A nanobody against archaeal ribosomal protein uS10

The target is uS10, a protein of the small ribosomal subunit in Archaea: MGKAVIKLFSVDIAKLESVCDEIKAIAKKASIDMRGPIPLPTKRLRVPVRKSPCGSGRESYETWEMRVHKRLIDLQVNERALRYIMRIPIPKDVNIEMEILE

The starting binder is a nanobody (VHH): QVQLVETGGGLVQPGGSLRLSCTASGYIDDDLLANWVRQAPGKGLEWLSGINYAGNLIYYVDSVKGRFTISRDNAKNTLYLQMNSLQPDDTAVYFCARGRGLVLSRDDAEYWGQGTQVTVSS

The predicted pose of the binder on its target:
């Protein structure tokens, strides 16, 4: 019997919540103890972006704020549960980092 | 035929670093996860880390998290494992493997490399 700590992050909060909901559904179906999703502090990134990339002869920049939303989930897992979790379709803009505790 | 070839193993002193590479010589289904697994002498397989094709799903066993970093370069068909702060108990044959999930046993992977020896000794 093992424990998994799952960190999920994305700039798209709707897709992030959808993946969290799928993990909840798997935990409920498999009768696995689950804690979270716990919201973690949102990372805010400032990205300068050129306004005229096509070379109109005027160069300017604007600052875009990118927000990276984060969630933490703790699961009690076994081999079977891990196989179910790994079949979850993950959108390209959602990132998952998982730590498996033996 | 698809072949996985590991390189980068060798002898290193404790605290040292190695970077393992695993190059595929053919097409492997993008749905398969890429895994690093090791086997110490006289012991069973130990799964270490995994990464999906897109690189946005990464797994580590807790004993190597923070020391080992998995990555991949899909243009070169190559999987990497950066190993830092190596200790004598990291001595093992290291394998790359491809399977539909985490590779916890020989039956979990569709493709295996031949392995590369890593020895950590003073």
């Amino acid at each position: 019997m093992g424990k998994a700590v799952i960190k999920l992050f994305s700039v798209d909060i709707a897709k992030l919540e959808s993946v969290c909901d799928e993990i909840k559904a798997i935990a409920k179906k498999a009768s696995i103890d689950m804690r979270g999703p716990i919201p973690l502090p949102t990372k805010r990134l400032r990205v300068p972006v050129r306004k005229s990339p096509c070379g109109s002869g005027r160069e300017s920049y604007e600052t875009w704020e990118m927000r990276v939303h984060k969630r933490l989930i703790d699961l009690q897992v076994n081999e079977r549960a891990l196989r179910y979790i790994m079949r979850i379709p993950i959108p390209k803009d959602v990132n998952i980092e998982m730590e498996i505790l033996e | 035929q698809v072949q996985l070839v590991e390189t980068g193993g060798g002898l290193v002193q404790p605290g040292g670093s190695l970077r393992l590479s695993c190059t595929a010589s053919g097409y492997i289904d993008d749905d398969l996860l890429a895994n690093w697994v090791r086997q110490a002498p006289g012991k069973g397989l130990e799964w270490l880390s995994g990464i999906n094709y897109a690189g946005n799903l990464i797994y580590y066993v807790d004993s190597v998290k923070g020391r080992f970093t998995i990555s991949r370069d899909n243009a070169k068909n190559t999987l990497y494992l950066q190993m830092n702060s190596l200790q004598p108990d990291d001595t093992a044959v290291y394998f790359c493997a491809r399977g539909r999930g985490l590779v916890l046993s020989r039956d979990d992977a569709e493709y295996w490399g031949q392995g590369t020896q890593v020895t950590v000794s003073s």

The site combines a target strand, Asn95 to Leu101, with a helical surface carrying Glu79, Leu82, Arg83 and Met86. Target loop residues, including Ile90 and Glu102, complete it. The binder's CDR2 and adjoining framework pair with the strand through backbone hydrogen bonds, while CDR3 faces the helix. Numbering is sequential along each chain and follows no antibody scheme.

All structures and outcomes here come from computation, and none has been measured in an experiment. Each candidate is made from, and compared with, the best design so far, called the working design. Substitutions always refer to the binder.

Candidate 1. Ile58Lys changes a CDR2 residue whose backbone hydrogen-bonds to target Ile96 and Met98. The substitution is predicted to boost binding and enters the working design. Lysine keeps those bonds, while binder Leu104 and Asp108 lose their respective contacts with target Glu79 and Arg83. The contacts do not explain the gain, although a positive charge may suit the acidic target strand.

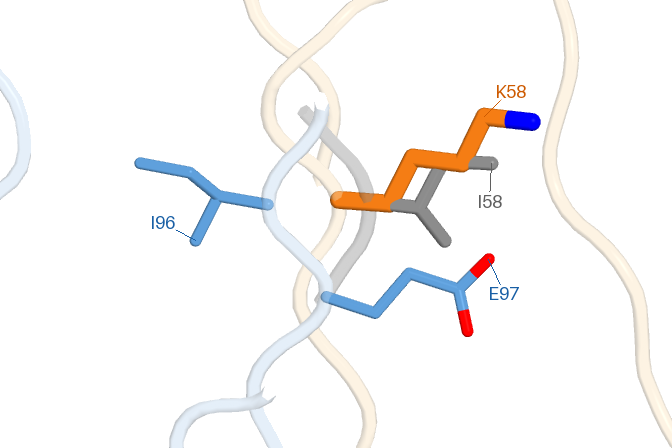
Ile58Lys beside target Ile96 and Glu97, with the old side chain in gray, the new one in orange and target residues in blue. Here and below, any dashes link polar atoms that lie close in one sampled model; only those that persist from model to model count as bonds in the text.

Candidate 2. Leu102Phe enlarges a CDR3 side chain that rests against target Met86. Predicted binding is reduced, so leucine stays. The phenylalanine reaches target Leu82, Met86 and Ile100, and binder Lys65 gains a salt bridge to target Glu99. More contact need not mean a better fit, and the rigid ring may be awkward to accommodate here.

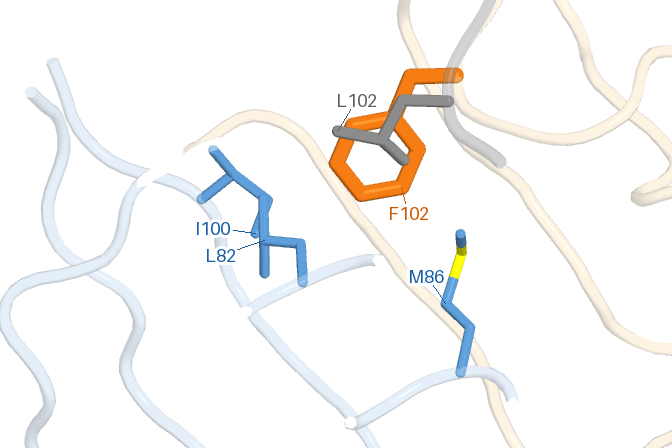
Leu102Phe with target Leu82, Met86 and Ile100.

Candidate 3. Asp108Gly removes a CDR3 side chain that has no consistent target partner in the working design. It is predicted to diminish binding and is set aside. Glycine finds no partner either, so any cause is probably indirect, such as a more flexible loop or the loss of a longer-range attraction.

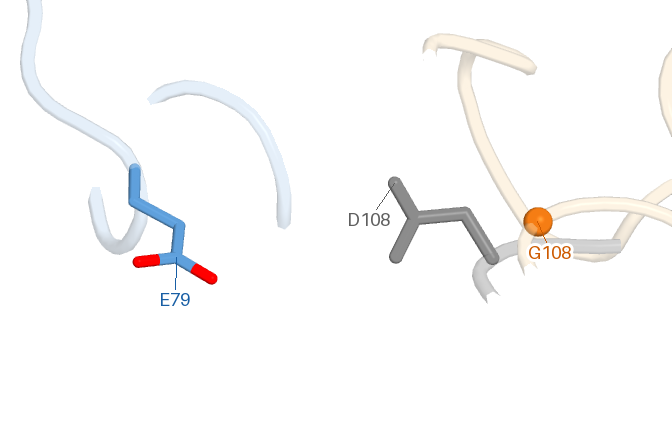
Asp108Gly shown with target Glu79.

Candidate 4. Lys58Ile restores isoleucine opposite target Ile96 and Met98, while Glu110Asp shortens a CDR3 residue with no lasting target contact. Predicted binding is reduced, and neither is kept. The backbone bonds at position 58 persist, Asp110 remains unengaged, and binder Tyr60 gains contact with target Glu97. Losing the lysine is a plausible cause, given candidate 1, but the effect of Glu110Asp cannot be separated from it.

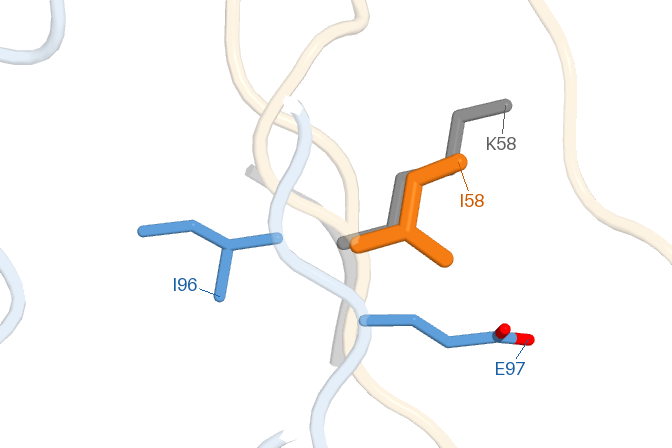
Lys58Ile beside target Ile96 and Glu97.

Candidate 5. Gly101Trp puts the largest side chain at a CDR3 position that only grazes target Met86. Predicted binding is sharply reduced, and glycine stays. The complex cannot be modelled reliably, so no new contacts can be assigned. There may be too little room beside the helix, or the loop may need a backbone shape that favors glycine.

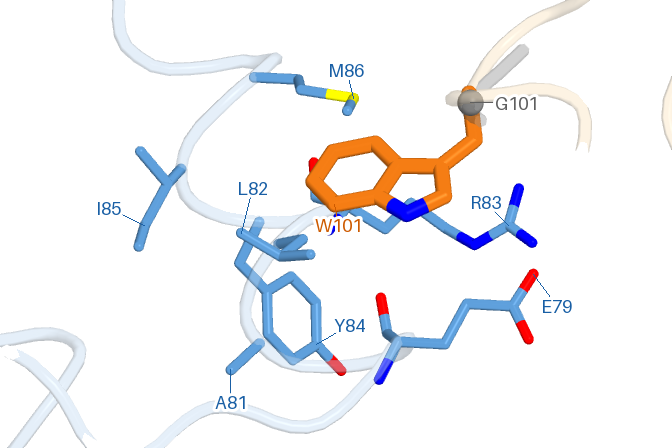
Gly101Trp laid onto the working design's pose, with target helix residues including Leu82, Arg83 and Met86.

Candidate 6. Leu104Arg replaces a CDR3 leucine that lightly brushes target Glu79. This is predicted to boost binding greatly, and Arg104 joins Lys58 in the working design. The arginine forms salt bridges with target Glu79 and Glu102. A long, positively charged side chain probably suits this spot because it can engage both acids, whose charges leucine cannot complement.

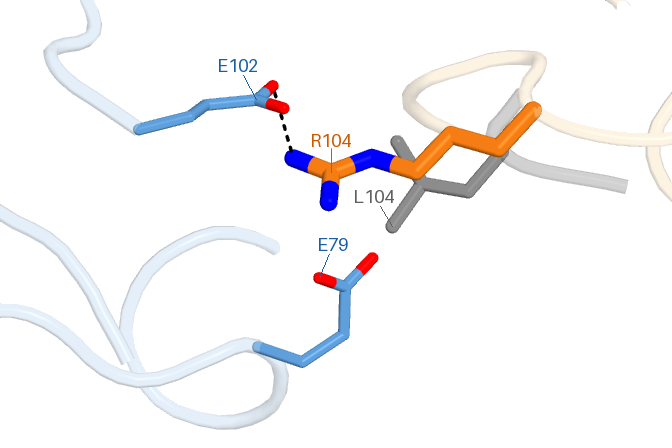
Leu104Arg with target Glu79 and Glu102.

Candidate 7. Arg104Ile exchanges the arginine bridging target Glu79 and Glu102 for a branched hydrophobic residue. Predicted binding is reduced, and arginine is retained. Isoleucine makes no stable contact with the target, which supports the idea that charge and reach account for arginine's advantage.

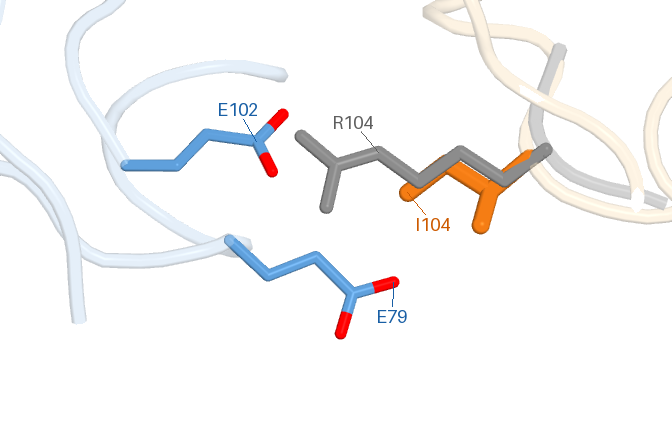
Arg104Ile with target Glu79 and Glu102.

Candidate 8. Arg104Lys offers a different positive group to the same target pair, Glu79 and Glu102. Predicted binding is essentially unchanged, and the working design keeps arginine. Lysine forms a salt bridge with target Glu102 alone. This suggests that a positive charge near the acidic patch matters more than bridging both glutamates.

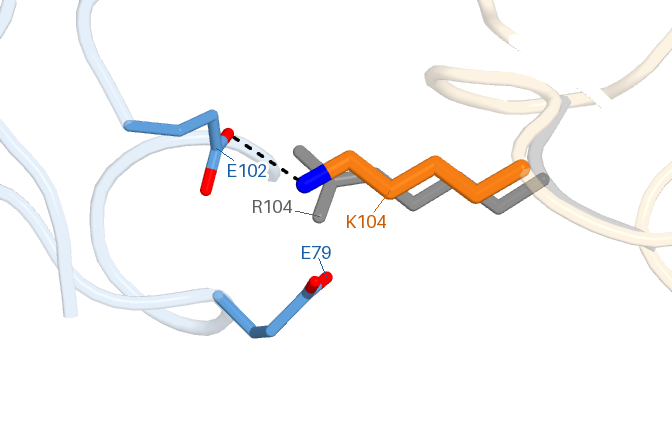
Arg104Lys with target Glu79 and Glu102.

Candidate 9. Leu102Pro places a backbone-constraining ring in CDR3, where leucine lies against target Met86. Predicted binding is improved, and proline is carried forward. It nestles against target Glu79, Leu82, Arg83 and Met86. Elsewhere, binder Trp47 now meets target Met86, and binder Tyr60 and Lys65 meet target Glu97. The compact ring may steady the loop and let it sit closely on the helix, in a way that phenylalanine may not allow.

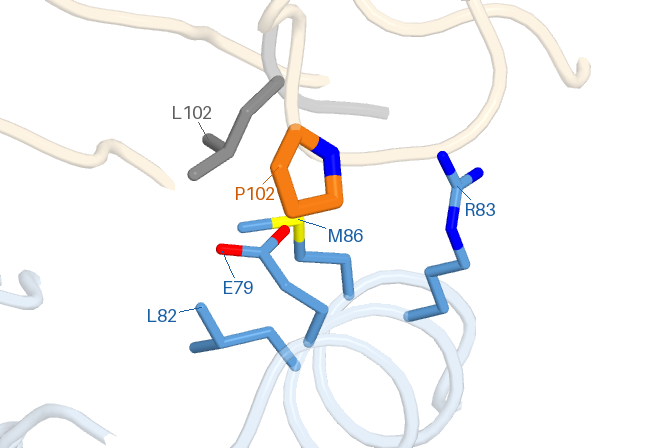
Leu102Pro with target Glu79, Leu82, Arg83 and Met86.

Candidate 10. Pro102Glu introduces an acid where proline touches target Glu79, Leu82, Arg83 and Met86. The substitution is predicted to diminish binding severely and is dropped. No dependable arrangement of the complex emerges. A likely difficulty is placing a negative charge against hydrophobic residues and near target Glu79, while also giving up proline's rigidity.

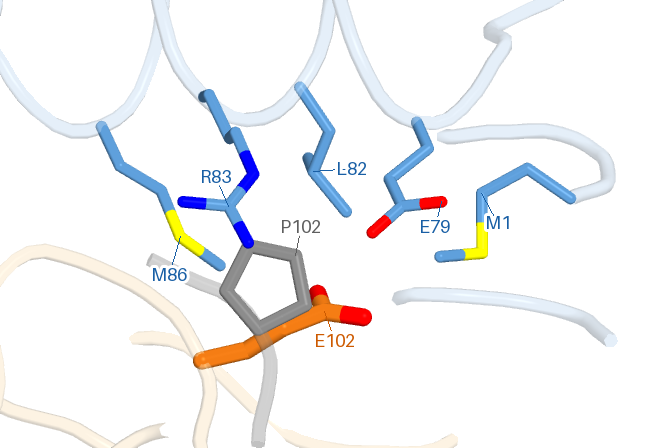
Pro102Glu with target residues including Glu79, Leu82, Arg83 and Met86.

Candidate 11. Asn52Val makes a polar CDR2 residue hydrophobic at a point of marginal contact with target Ile90. Predicted binding is reduced, so asparagine remains. Valine only skims target Met86, while binder Trp47 loses contact with that methionine and binder Tyr60 parts from target Glu97. Binder Asp62 also comes close to the like charge of target Glu99. Asparagine may therefore help position its neighbors despite touching little itself.

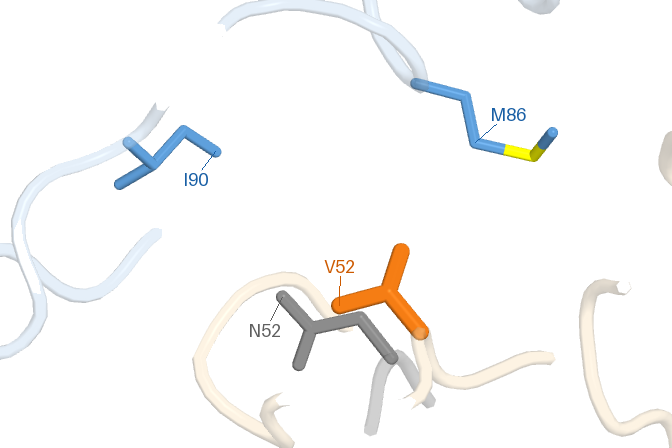
Asn52Val with target Met86 and Ile90.

Candidate 12. Asp108Arg reverses the charge of a residue that, in the current working design, forms a salt bridge with target Arg83. It is predicted to diminish binding, and aspartate stays. The new arginine pairs with target Glu79 but lies near target Arg83, and binder Trp47, Asn56 and Tyr60 all lose some packing. Repulsion and these wider shifts probably outweigh the new salt bridge.

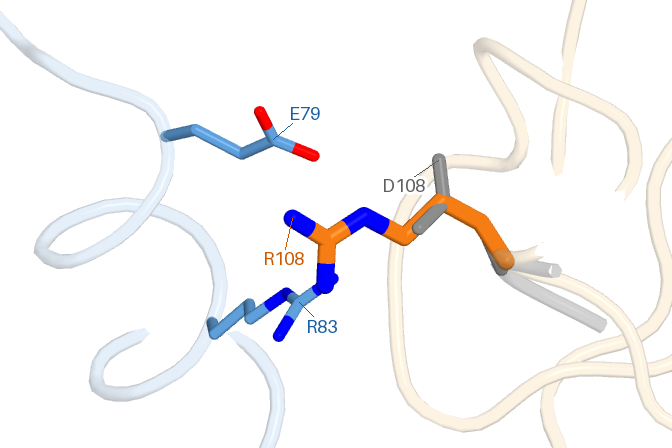
Asp108Arg with target Glu79 and Arg83.

Candidate 13. Arg104Tyr puts a neutral aromatic ring in place of the arginine paired with target Glu79 and Glu102. Predicted binding is reduced, and the working design stands. Tyrosine leans on target Glu79, which loses contact with binder Pro102 and now sits near the like charge of binder Asp108. An added contact between binder Arg100 and target Arg87 apparently cannot make up for the missing salt bridges.

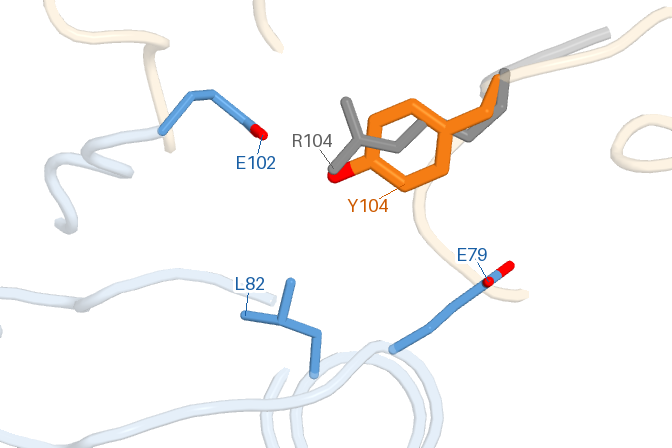
Arg104Tyr with target Glu79, Leu82 and Glu102.

Candidate 14. Arg104Leu returns the starting residue to the position bridging target Glu79 and Glu102. With leucine, predicted binding is reduced, so arginine is kept. Like tyrosine, leucine touches target Glu79, while that glutamate separates from binder Pro102 and approaches binder Asp108. In this version of the loop, neutral packing seems a poor replacement for charge pairing.

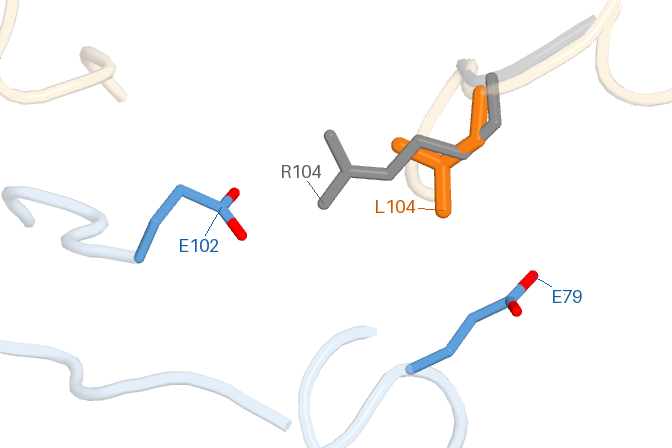
Arg104Leu with target Glu79 and Glu102.

Candidate 15. Tyr59Phe removes the hydroxyl from a CDR2 ring lying on target Met86 and Met98, and Pro102Leu restores leucine where proline meets target Glu79, Leu82, Arg83 and Met86. Together they are predicted to boost binding, and both enter the working design. Phe59 keeps both methionine contacts, Leu102 rests only on target Leu82, and the framework contacts gained in candidate 9 disappear. This sequence differs from candidate 6 by Tyr59Phe alone and ranks above it by way of candidate 9, which points to a benefit from phenylalanine. The methionines may prefer a wholly nonpolar ring. Whether leucine or proline better accompanies Phe59 is untested.

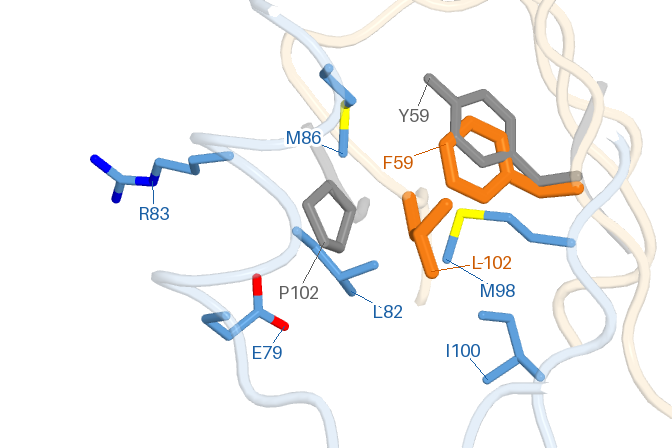
Tyr59Phe and Pro102Leu with target residues including Leu82, Met86 and Met98.

Candidate 16. Arg104Tyr is made in the new working design, where arginine has only glancing contact with target Glu79, Ile100 and Glu102. Predicted binding is about the same, and arginine stays. Tyrosine is just as loosely placed, near target Met1, Ile100 and Glu102. The contrast with candidate 13 probably arises because there are now no firm salt bridges to lose. A substitution's effect depends on the design that receives it.

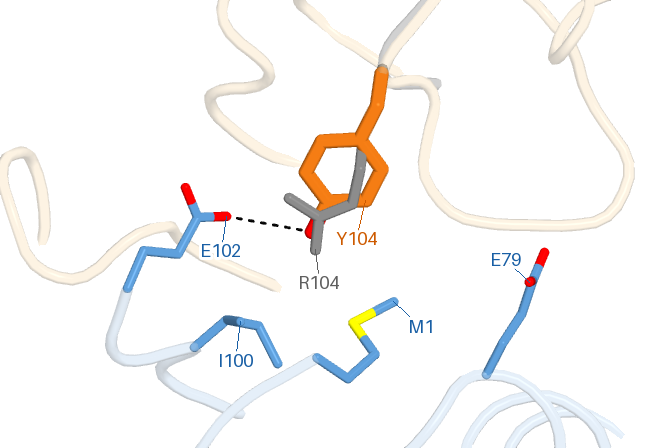
Arg104Tyr with target Met1, Glu79, Ile100 and Glu102.

Candidate 17. Lys58Trp replaces a lysine that touches target Glu97 and shares backbone hydrogen bonds with target Ile96 and Met98. Predicted binding is effectively unchanged, so lysine remains. Tryptophan preserves the backbone pairing, spreads over target Phe9, Asn95 and Glu97, and hydrogen-bonds to that glutamate. Binder Leu57 also gains contact with target Met98. These additions may roughly balance the loss of the positive charge.

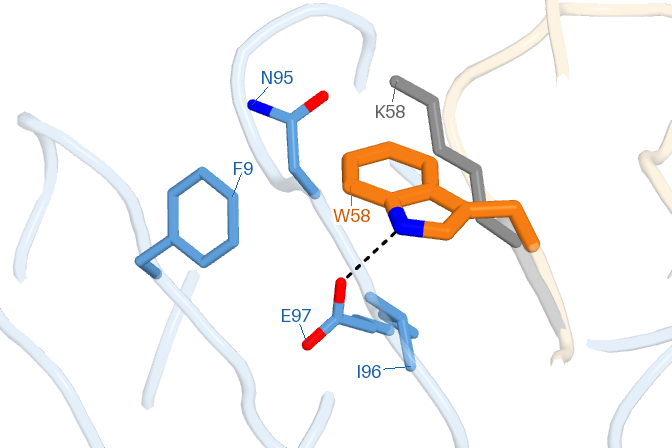
Lys58Trp with target Phe9, Asn95, Ile96 and Glu97.

Candidate 18. Asn52Leu and Asn56Trp replace two CDR2 asparagines. Asn52 scarcely reaches target Ile90, whereas Asn56 contacts target Ile90 and Asn95, hydrogen-bonds to the backbone of target Pro91 and Val94, and pairs its own backbone with target Ile96. Predicted binding is greatly reduced, and both substitutions are discarded. The binder cannot be placed with confidence. Tryptophan probably cannot reproduce the close polar fit of Asn56, but neither change is tested alone, and candidate 11 suggests that position 52 is sensitive too.

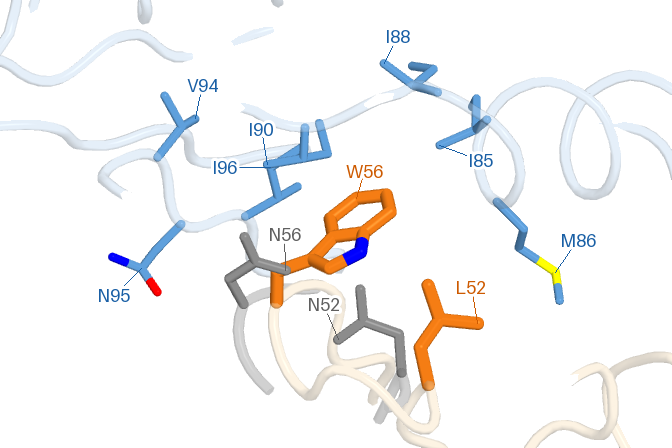
Asn52Leu and Asn56Trp with target residues including Ile90, Val94, Asn95 and Ile96.

Candidate 19. Leu57Ile reshapes a CDR2 side chain set against target Met86, Ile90 and Ile96, while Gly101Asp adds an acid where glycine just reaches target Met86. The pair is predicted to diminish binding substantially and is not kept. Ile57 retains the two target isoleucines but loses Met86, and binder Asn56 loses contact with target Ile90. Asp101 forms a salt bridge with target Arg83. Poorer hydrophobic fit or the loss of glycine could outweigh that bridge, though their shares cannot be separated.

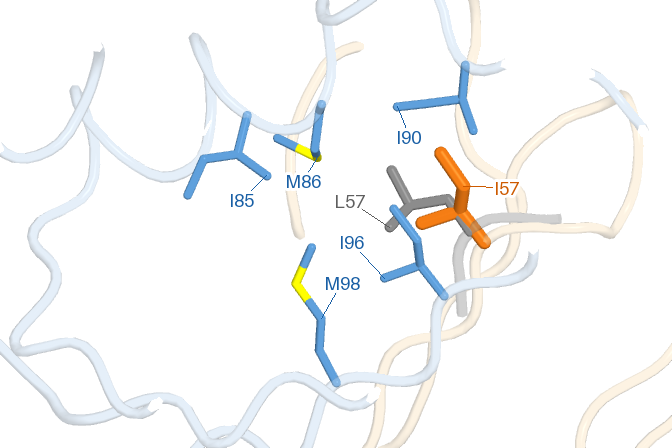
Leu57Ile with target Ile85, Met86, Ile90, Ile96 and Met98.

The best design overall is candidate 15, which carries Ile58Lys, Tyr59Phe and Leu104Arg. Its predicted binding is greatly improved over the start, and its interface is modelled with confidence.

Its sequence is: QVQLVETGGGLVQPGGSLRLSCTASGYIDDDLLANWVRQAPGKGLEWLSGINYAGNLKFYVDSVKGRFTISRDNAKNTLYLQMNSLQPDDTAVYFCARGRGLVRSRDDAEYWGQGTQVTVSS

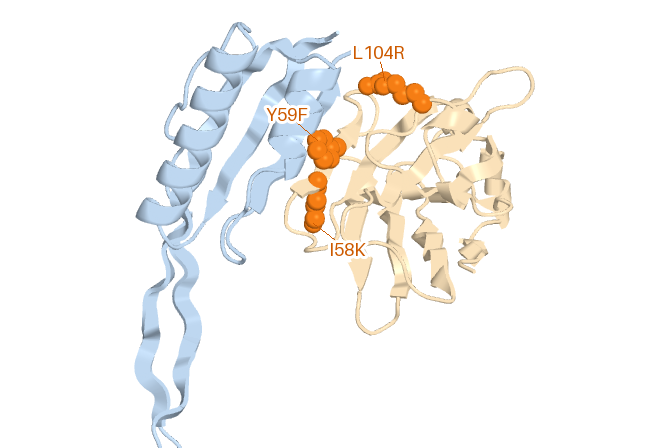
The whole final complex, with the target in pale blue, the binder in pale orange and the side chains changed by Ile58Lys, Tyr59Phe and Leu104Arg as orange spheres.

The predictions favor a binder that pairs its backbone with the target strand, using binder positions 56, 58, 60 and 62 against target Ile96, Met98 and Ile100. Within that segment, binder Asn56 adds hydrogen bonds to the neighboring target loop, while Leu57 and a nonpolar ring at 59 cover the hydrophobic surface around target Met86. Binder Trp47 extends this packing to target Ile100. At binder position 58, lysine is favored over isoleucine, and tryptophan does about as well as lysine.

In CDR3, the predictions favor glycine at 101, leucine or proline at 102, and aspartate at 108. Arginine or lysine is preferred at 104 when the loop presents it to the acidic patch of target Glu79 and Glu102, although tyrosine matches arginine once that contact loosens.

The changes to avoid in the binder are great bulk at 101, an acid or phenylalanine at 102, glycine or arginine at 108, and valine at 52. Replacing Asn56 or Leu57 also calls for caution, though that evidence comes only from paired substitutions.